# Side-chain swaps in a nanobody designed against 5-hydroxyisourate hydrolase

Target, 5-hydroxyisourate hydrolase from Aeromonas: MTVLTTATLLLAAGVANAADKTDASLLATDPYQLSSHVLDTSMGKGASSVEVKLFKAADDKSETWTLVDTQKTDSNGRIKTFLPREKGNAADKLGKYKLTFATGAYYQAQKKETFYPNVSVEFSISDNTHYHVPITLTQYGYSTYRGN

Starting nanobody: EVQLVESGGGLVQAGDSLRLSCTASGRTIRNSFVAWFRQAPGKEREFVSVIIPVVRITDYADSVRGRFSISADSAKNTVYLQMNSLKPEDTAVYYCAVTDIDSGGYWRDSSTYTHWGQGTQVTVSS

Computed backbone of the complex, before any changes:
Amino acid sequence: MTVLTTATLLLAAGVANAADKTDASLLATDPYQLSSHVLDTSMGKGASSVEVKLFKAADDKSETWTLVDTQKTDSNGRIKTFLPREKGNAADKLGKYKLTFATGAYYQAQKKETFYPNVSVEFSISDNTHYHVPITLTQYGYSTYRGN
Amino acid sequence: EVQLVESGGGLVQAGDSLRLSCTASGRTIRNSFVAWFRQAPGKEREFVSVIIPVVRITDYADSVRGRFSISADSAKNTVYLQMNSLKPEDTAVYYCAVTDIDSGGYWRDSSTYTHWGQGTQVTVSS
């Protein structure tokens, strides 16, 4: 049983070392796991200063949403800094998420009407890759698509 | 390396039709603004049309609206500009241009676009 115990300890040490290196490399190249973009198609450009709330469900069965983060789109209509990755804890941030875009407030600031007081997009994160969840927007329509 | 190759230009008479093609390599056009601009001799380059293939949203300059139609074939990584009822004032070099949908810039502004084709000449005689 000494050989099995020794092999287990070497395997555990090797796994810990590989996990630490992968976490450090991923943190350096992709420090945030989730990004978004809002394209205002009536203006033909990125929609700046749109408030976006990120929610996470407690589990797959829960209909209760916990607010995780609130940010505004930058001058190019982007948010690049959702779900920061954490060193030492390599656990993926798996689960069910929702982004809620404050589209009503965006158009109200322009003195424009909209059909959409908010737009919400629900999605799942199922691995450690980067997720990009964008929308396109008009006063009376929106779309989302698989982003980069 | 992103490259754009335009084709389909030529000499036609007023009232005729032409179809321009723009084939991209080195990136997919699906998540892009893909636009046509044109430049007549002695004039500034001007916006003609744009498509966003992933969501099939289009826009046109007023001077071509109703006469020109833009479309995309994402499987061939190609954008088409169908030009009907051509007029002598449509005479120009037509350029295809591409940029990421996330560029943030105005899609009618030529400075928004990061990659350009070499252009194809369209000449419309009276």
């Amino acid at each position: 049983m000494t050989v099995l115990t020794t092999a287990t300890l070497l395997l555990a040490a090797g796994v810990a070392n590989a996990a630490d290196k992968t976490d450090a490399s991923l943190l350096a190249t992709d420090p945030y796991q989730l990004s978004s973009h809002v394209l205002d198609t009536s203006m033909g450009k990125g929609a700046s200063s749109v408030e976006v709330k990120l929610f996470k469900a407690a589990d797959d069965k829960s209909e209760t949403w916990t607010l995780v983060d609130t940010q505004k789109t930058d001058s190019n209509g982007r948010i690049k800094t959702f779900l920061p990755r954490e060193k030492g804890n390599a656990a993926d941030k798996l689960g069910k998420y929702k982004l809620t875009f404050a589209t009503g407030a965006y158009y109200q600031a322009q003195k424009k009407e909209t059909f959409y007081p908010n737009v919400s997009v629900e999605f799942s994160i199922s691995d450690n890759t980067h997720y990009h969840v964008p929308i396109t927007l008009t006063q009376y329509g929106y779309s989302t698509y698989r982003g980069n | 390396e992103v490259q754009l190759v335009e084709s389909g230009g030529g000499l036609v008479q007023a009232g005729d039709s032409l179809r321009l093609s723009c084939t991209a390599s080195g990136r997919t056009i699906r998540n892009s603004f893909v636009a046509w601009f044109r430049q007549a001799p002695g004039k500034e380059r001007e916006f003609v049309s744009v498509i966003i293939p992933v969501v099939r949203i289009t826009d046109y300059a007023d001077s071509v609206r109703g006469r020109f139609s833009i479309s995309a074939d994402s499987a061939k990584n190609t954008v088409y500009l169908q030009m009907n009822s051509l007029k002598p004032e449509d005479t120009a070099v037509y350029y295809c241009a591409v940029t990421d949908i996330d560029s943030g810039g105005y899609w009618r502004d030529s400075s928004t676009y990061t990659h350009w084709g070499q252009g194809t000449q369209v000449t419309v005689s009276s």

The modelled site included the target's strand residues His37, Leu39, Gly44, Arg78, His132, Thr136 and Tyr145, and its loop residues Thr41 and Met43. The nanobody approached it with all three binding loops, CDR1, CDR2 and CDR3. Numbering is sequential along each chain and follows no antibody scheme.

All structures, and every gain, loss or lack of change described here, were computed rather than measured. Each design was built on, and compared with, the best one so far, called the current lead.

## D102Y/S103H

The D102Y/S103H design was classified as strongly affinity-reducing in the prediction. In the starting CDR3, Asp102 lay against the target's His37 and hydrogen-bonded to it and to His132. Both Asp102 and Ser103 also made backbone hydrogen bonds to the target's Arg78. With two rings replacing these small polar side chains, no reliable pose emerged. Crowding was plausible, but neither swap could be blamed individually.

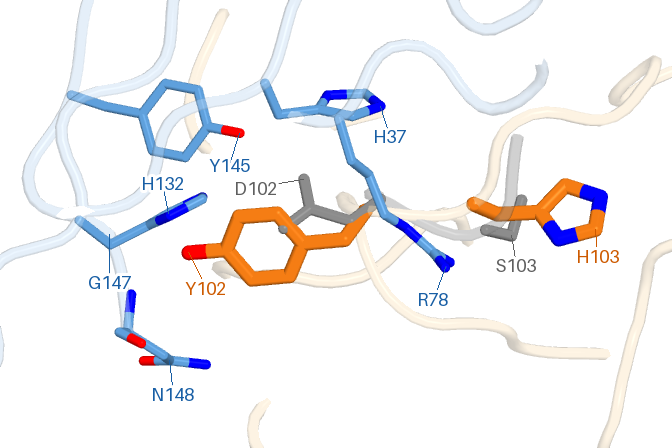
D102Y/S103H overlaid on the earlier pose near target His37, Arg78 and His132, with old side chains gray, new ones orange and target residues blue. Throughout, dashed lines are the polar contacts of just the one model drawn; the description keeps to bonds found in a majority of the models.

## V55A/I57V

When V55A/I57V was applied, predicted binding persisted essentially unchanged. In CDR2, Val55 had rested on the target's Thr136 and Tyr145, whereas Ala55 only grazed Thr136. Val57 kept the contact that Ile57 had made with the target's Thr41. This hydrophobic patch apparently tolerated some trimming, but the swaps were not kept.

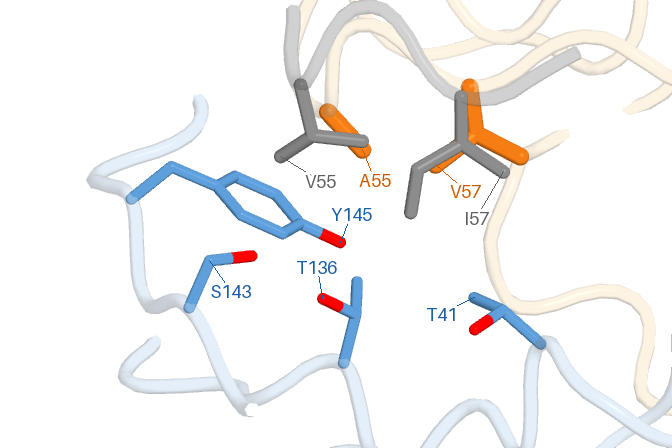
V55A/I57V beside target Thr41, Thr136 and Tyr145.

## N31F

N31F left the predicted hold on the target tighter. Asn31 in CDR1 had touched the target's Tyr145, and Phe31 kept that contact while reaching Asn148 as well. A larger nonpolar side chain probably covered this end of the target chain more fully. The design became the current lead.

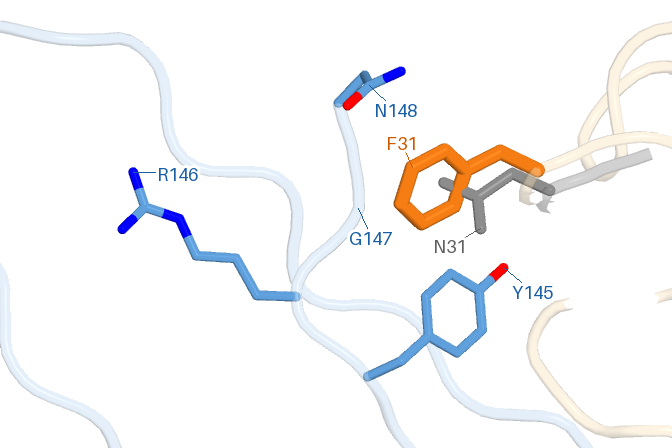
N31F beside target Tyr145 and Asn148.

## D102H

The computed consequence of D102H was greatly weakened binding. In the current lead, the binder's Asp102 sat against the target's His37 and made a backbone hydrogen bond to Arg78. With histidine there, the binder could not be placed with confidence. A compact carboxylate probably suited these histidine and arginine surroundings better than a bulkier ring without the negative charge.

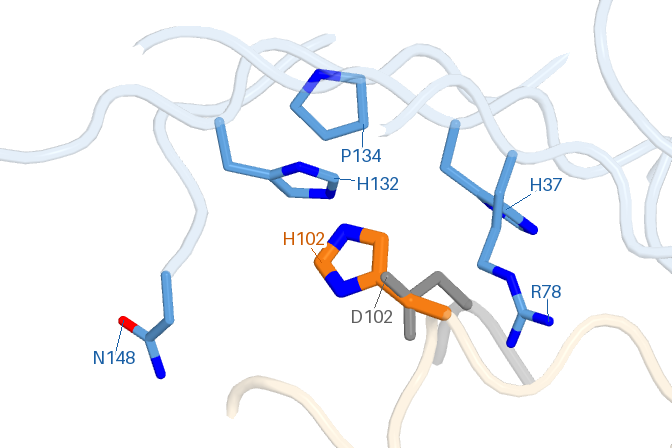
D102H overlaid on the earlier pose near target His37, Arg78 and His132.

## G104A

Carrying G104A, the binder was predicted to bind far worse than the current lead. Gly104 in CDR3 had formed a main-chain hydrogen bond with the target's Gly46, and the alanine design had no dependable pose. Glycine allows close backbone approach and unusual backbone angles, and even a methyl group may have prevented one or the other.

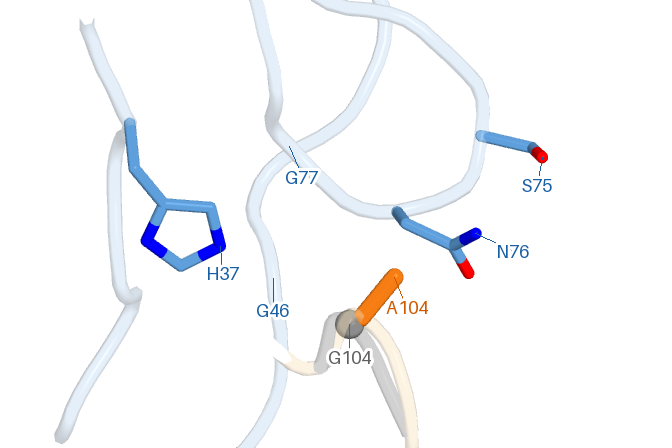
G104A overlaid on the earlier pose near target His37, Gly46 and Asn76.

## D102H/G104Q

The prediction classed D102H/G104Q as affinity-reducing, and the binder took a different pose. His102 had no stable contact to replace those of Asp102 with the target's His37 and Arg78. Gln104 hydrogen-bonded to the target's Lys53, and the former backbone link to Gly46 was gone. Although the loss was smaller than for D102H alone, the original interface had not been restored.

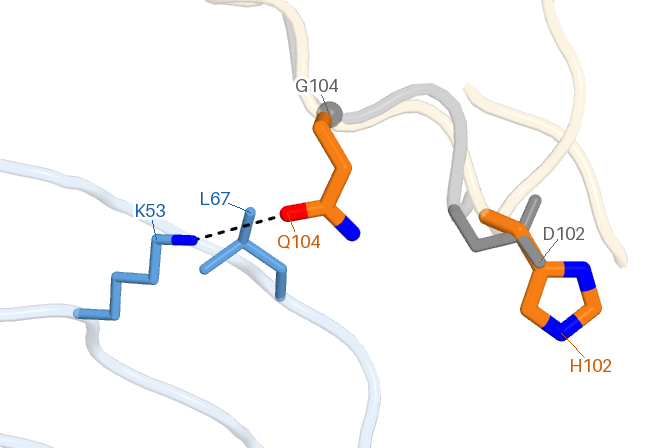
D102H/G104Q near target Lys53 and Leu67, with the old binder overlaid on the new pose.

## V54L/S103G

With V54L/S103G applied, modelled binding weakened sharply. The binder's Val54 had packed against the target's Tyr145, while Ser103 by now only brushed the target's Asn76 and Arg78. No credible pose was found. Leucine might have been too long for the space beside Tyr145, or glycine might have loosened CDR3, and this design could not distinguish the two.

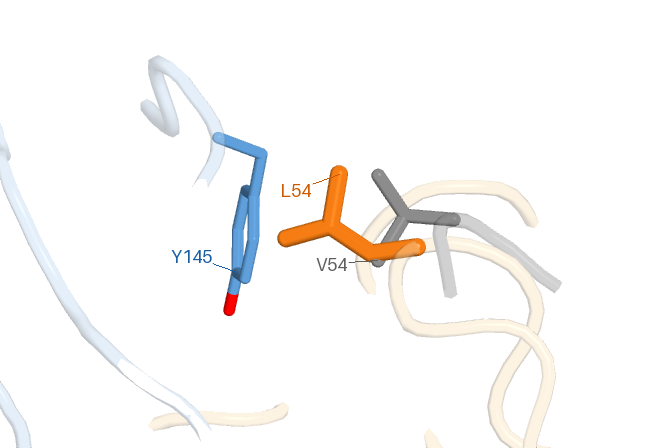
V54L overlaid on the earlier pose beside target Tyr145.

## R56S

R56S left the predicted grip much tighter than that of the current lead. Neither Arg56 nor Ser56 in CDR2 made a lasting contact with the target, and the backbone bond from the binder's Gly104 to the target's Gly46 was lost. The contacts therefore did not explain the gain. Removing a long, positively charged side chain may have helped indirectly, for instance by changing the loop's shape. This design became the current lead.

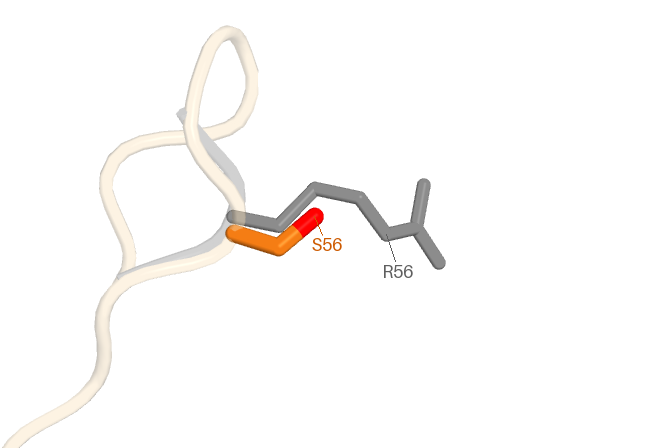
R56S, with no target residue close enough to be drawn.

## F33Y/I101V

The expected consequence of F33Y/I101V was strengthened binding. Tyr33 in CDR1 lay on the target's Leu39, as Phe33 had. In CDR3, Ile101 had packed against the target's Leu39 and Tyr145, whereas Val101 only skimmed these and His37.

Nearby, the binder's Asp102 lost a hydrogen bond to the target's His37 but gained packing against His132, and Gly104 recovered its bond to the target's Gly46. CDR3 may have settled into a better fit, although neither swap could be credited alone. Both were carried into the new current lead.

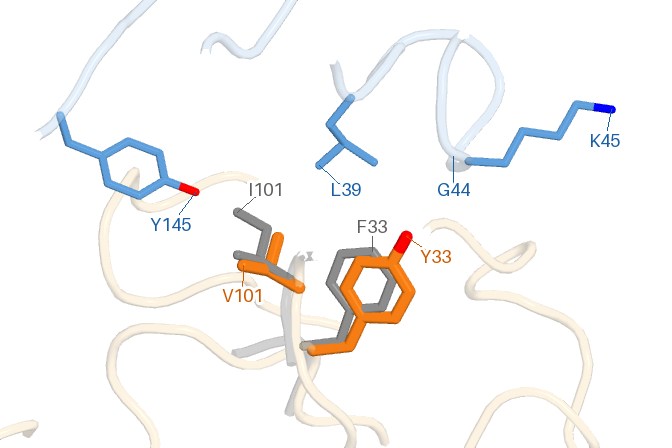
F33Y/I101V near target Leu39 and Tyr145.

## W107Y

Carrying W107Y, the binder was expected to bind much worse than the current lead. Trp107 in CDR3 had covered the target's Thr41 and Gly44 and formed a main-chain hydrogen bond with Gly44. The binder moved to another pose, where Tyr107 lay against the target's Val68 and hydrogen-bonded to its backbone. The broad indole probably covered the surface at Gly44 in a way the smaller ring could not.

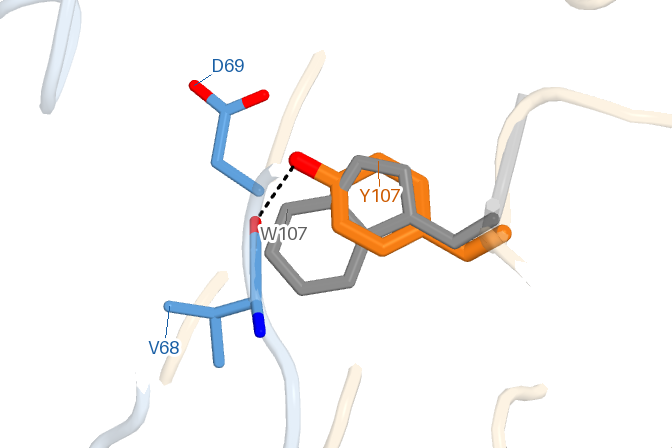
W107Y near target Val68 and Asp69, with the old binder overlaid on the new pose.

## S103G

S103G was classified as affinity-neutral in the prediction and was not retained. The binder's Ser103 had only grazed the target's Asn76 and Arg78, and Gly103 still grazed Asn76, so the side chain seemed to contribute little. This pointed to V54L as the likelier cause of the loss with V54L/S103G, although that design had been built on an earlier lead.

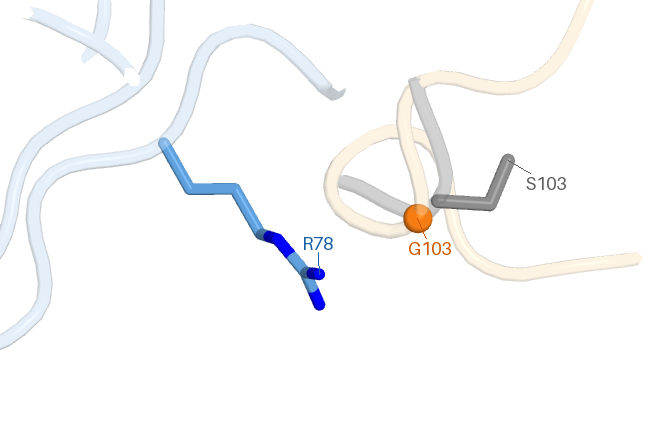
S103G beside target Arg78.

## I57D/D102P

When I57D/D102P was applied, computed binding fell steeply. The binder's Ile57 had packed on the target's Thr41 and Thr136, while Asp102 lay against the target's His37 and His132 and hydrogen-bonded to the latter. The design yielded no trustworthy pose. Aspartate put a charge in place of nonpolar packing, and proline removed a hydrogen-bonding side chain and constrained the backbone, so either could have been responsible.

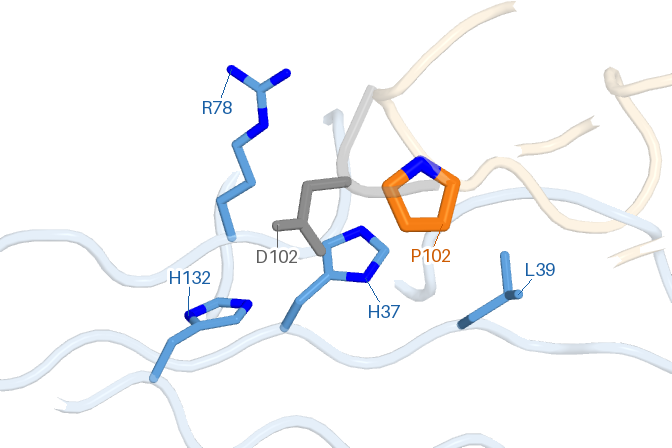
D102P overlaid on the earlier pose near target His37, Arg78 and His132.

## I57Y

I57Y left the modelled hold far looser. The binder shifted to a different pose, with Tyr57 against the target's Val68 and Leu83 instead of Thr41 and Thr136. Since valine had been tolerated here in an earlier design, the threonine patch appeared to suit a compact aliphatic side chain better than a large ring.

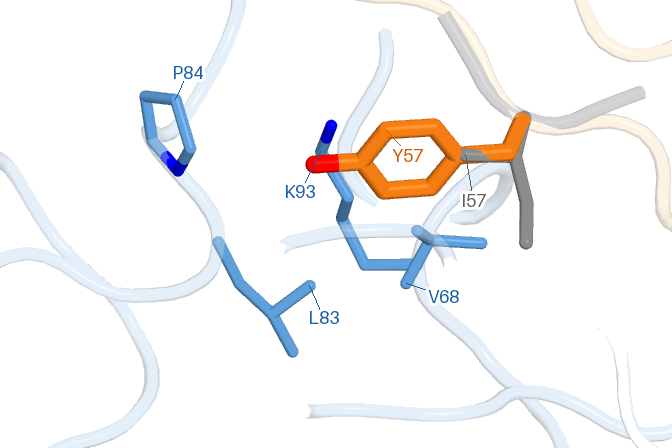
I57Y near target Val68 and Leu83, with the old binder overlaid on the new pose.

## D102F

The predicted consequence of D102F was severely weakened binding. No reliable pose remained once the binder's Asp102 was removed from the target's His37 and His132. Phenylalanine could not reproduce the hydrogen bond to His132 and was probably too large for this polar spot.

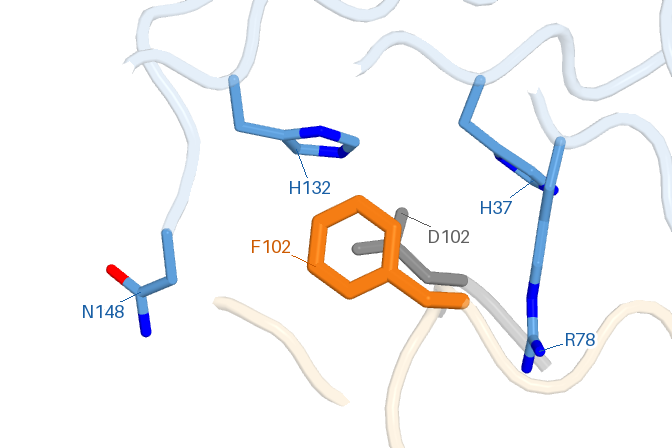
D102F overlaid on the earlier pose near target His37, Arg78 and His132.

## D102Y

Carrying D102Y, the binder was computed to bind far worse than the current lead. It had no dependable pose, so the tyrosine hydroxyl was evidently no substitute for the contacts of Asp102 with the target's His37 and His132. Histidine, phenylalanine and tyrosine had each now caused a large predicted loss alone, consistent with a need for small size, negative charge or both.

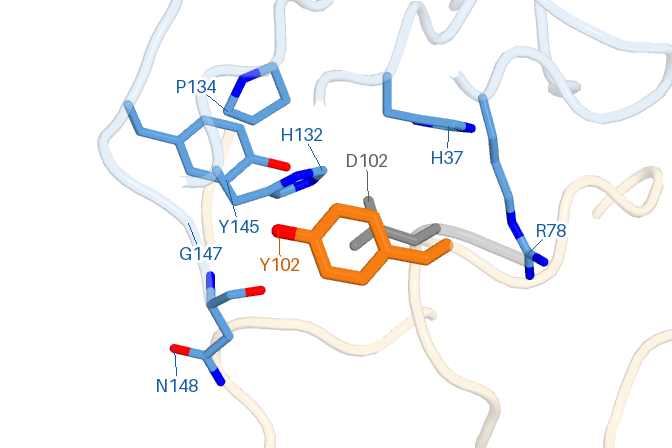
D102Y overlaid on the earlier pose near target His37, Arg78 and His132.

## F31M/G104Y

The F31M/G104Y design fell in the strongly affinity-reducing class of predictions. The binder's Phe31 had spanned the target's Tyr145, Gly147 and Asn148, and Gly104 had bonded to the backbone of the target's Gly46. The variant could not be confidently placed. Given the result with alanine at 104, tyrosine there was the likelier cause, but the effect of Met31 was not isolated.

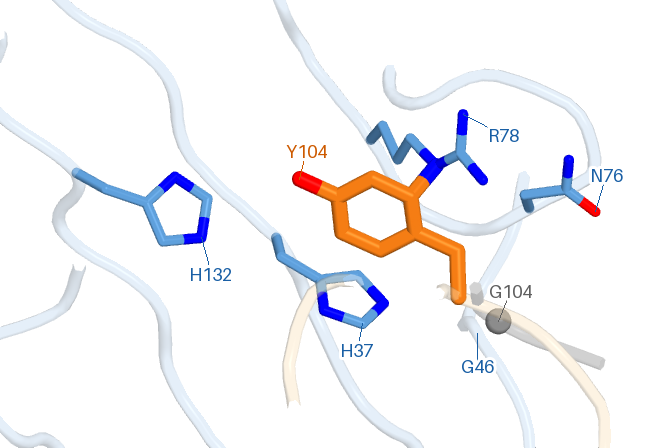
G104Y near target His37, Gly46 and Asn76.

## T28S

With T28S applied, predicted binding stayed about the same. Neither Thr28 nor Ser28 in CDR1 made persistent contact with the target, so losing a methyl group there probably mattered little. The swap was not kept.

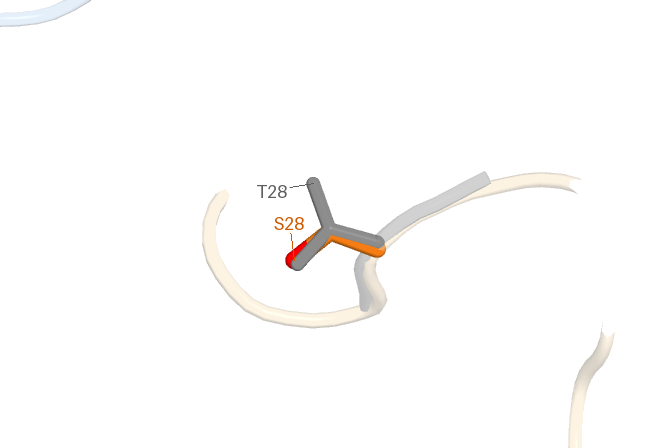
T28S, with no target residue close enough to be drawn.

## F31L

F31L left the predicted hold much as it was, and the current lead stood. Like Phe31, the binder's Leu31 packed against the target's Tyr145, Gly147 and Asn148. Hydrophobic bulk thus appeared sufficient at this position, without an aromatic ring.

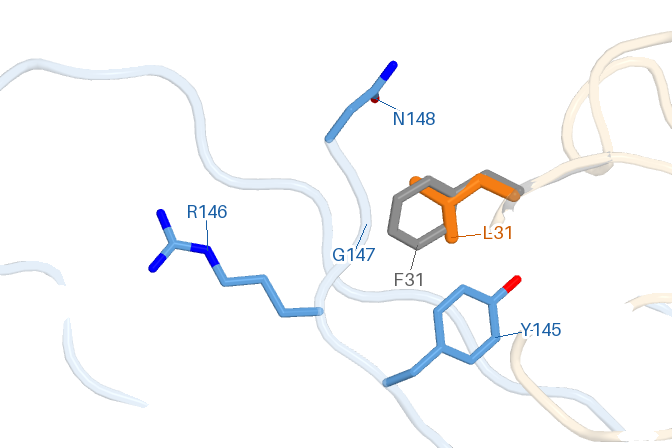
F31L beside target Tyr145, Gly147 and Asn148.

## The best design and the target's preferences

The best design carried N31F/F33Y/R56S/I101V. Its interface was modelled with confidence, and it was predicted to bind far better than the starting nanobody.

Final sequence: EVQLVESGGGLVQAGDSLRLSCTASGRTIRFSYVAWFRQAPGKEREFVSVIIPVVSITDYADSVRGRFSISADSAKNTVYLQMNSLKPEDTAVYYCAVTDVDSGGYWRDSSTYTHWGQGTQVTVSS

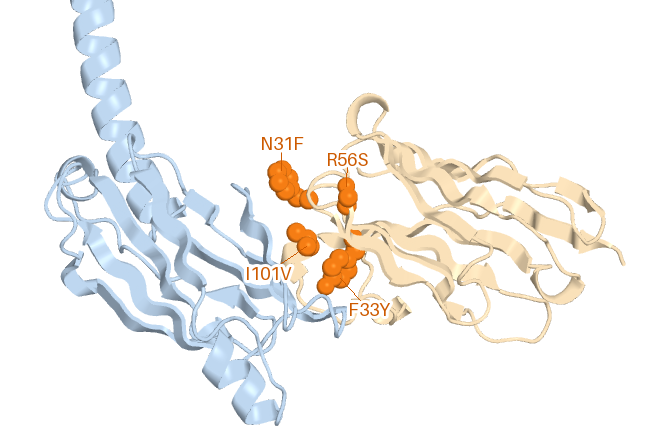
The whole final complex, with the target pale blue, the binder pale orange and side chains that differ from the start shown as orange spheres.

The predictions favored three anchors in the binder's CDR3: a small acidic Asp102 against the target's His37 and His132, Gly104 allowing backbone approach to Gly46, and a broad Trp107 over Thr41 and Gly44. Every design that altered one of these was predicted to bind worse.

Around them, the predictions favored mostly hydrophobic packing. This meant phenylalanine or leucine at binder position 31 against the target's Tyr145, Gly147 and Asn148, and an aromatic residue at 33 on Leu39, with Tyr33 favored in combination with Val101. Compact aliphatic residues at binder positions 54, 55 and 57 suited the target's Tyr145, Thr136 and Thr41. Serine was strongly preferred to arginine at binder position 56 despite making no steady contact, while 28 and 103 tolerated smaller residues.

The changes to avoid, by these predictions, were rings at binder positions 57 and 102, any side chain at 104, a smaller ring at 107 and, less certainly, leucine at 54.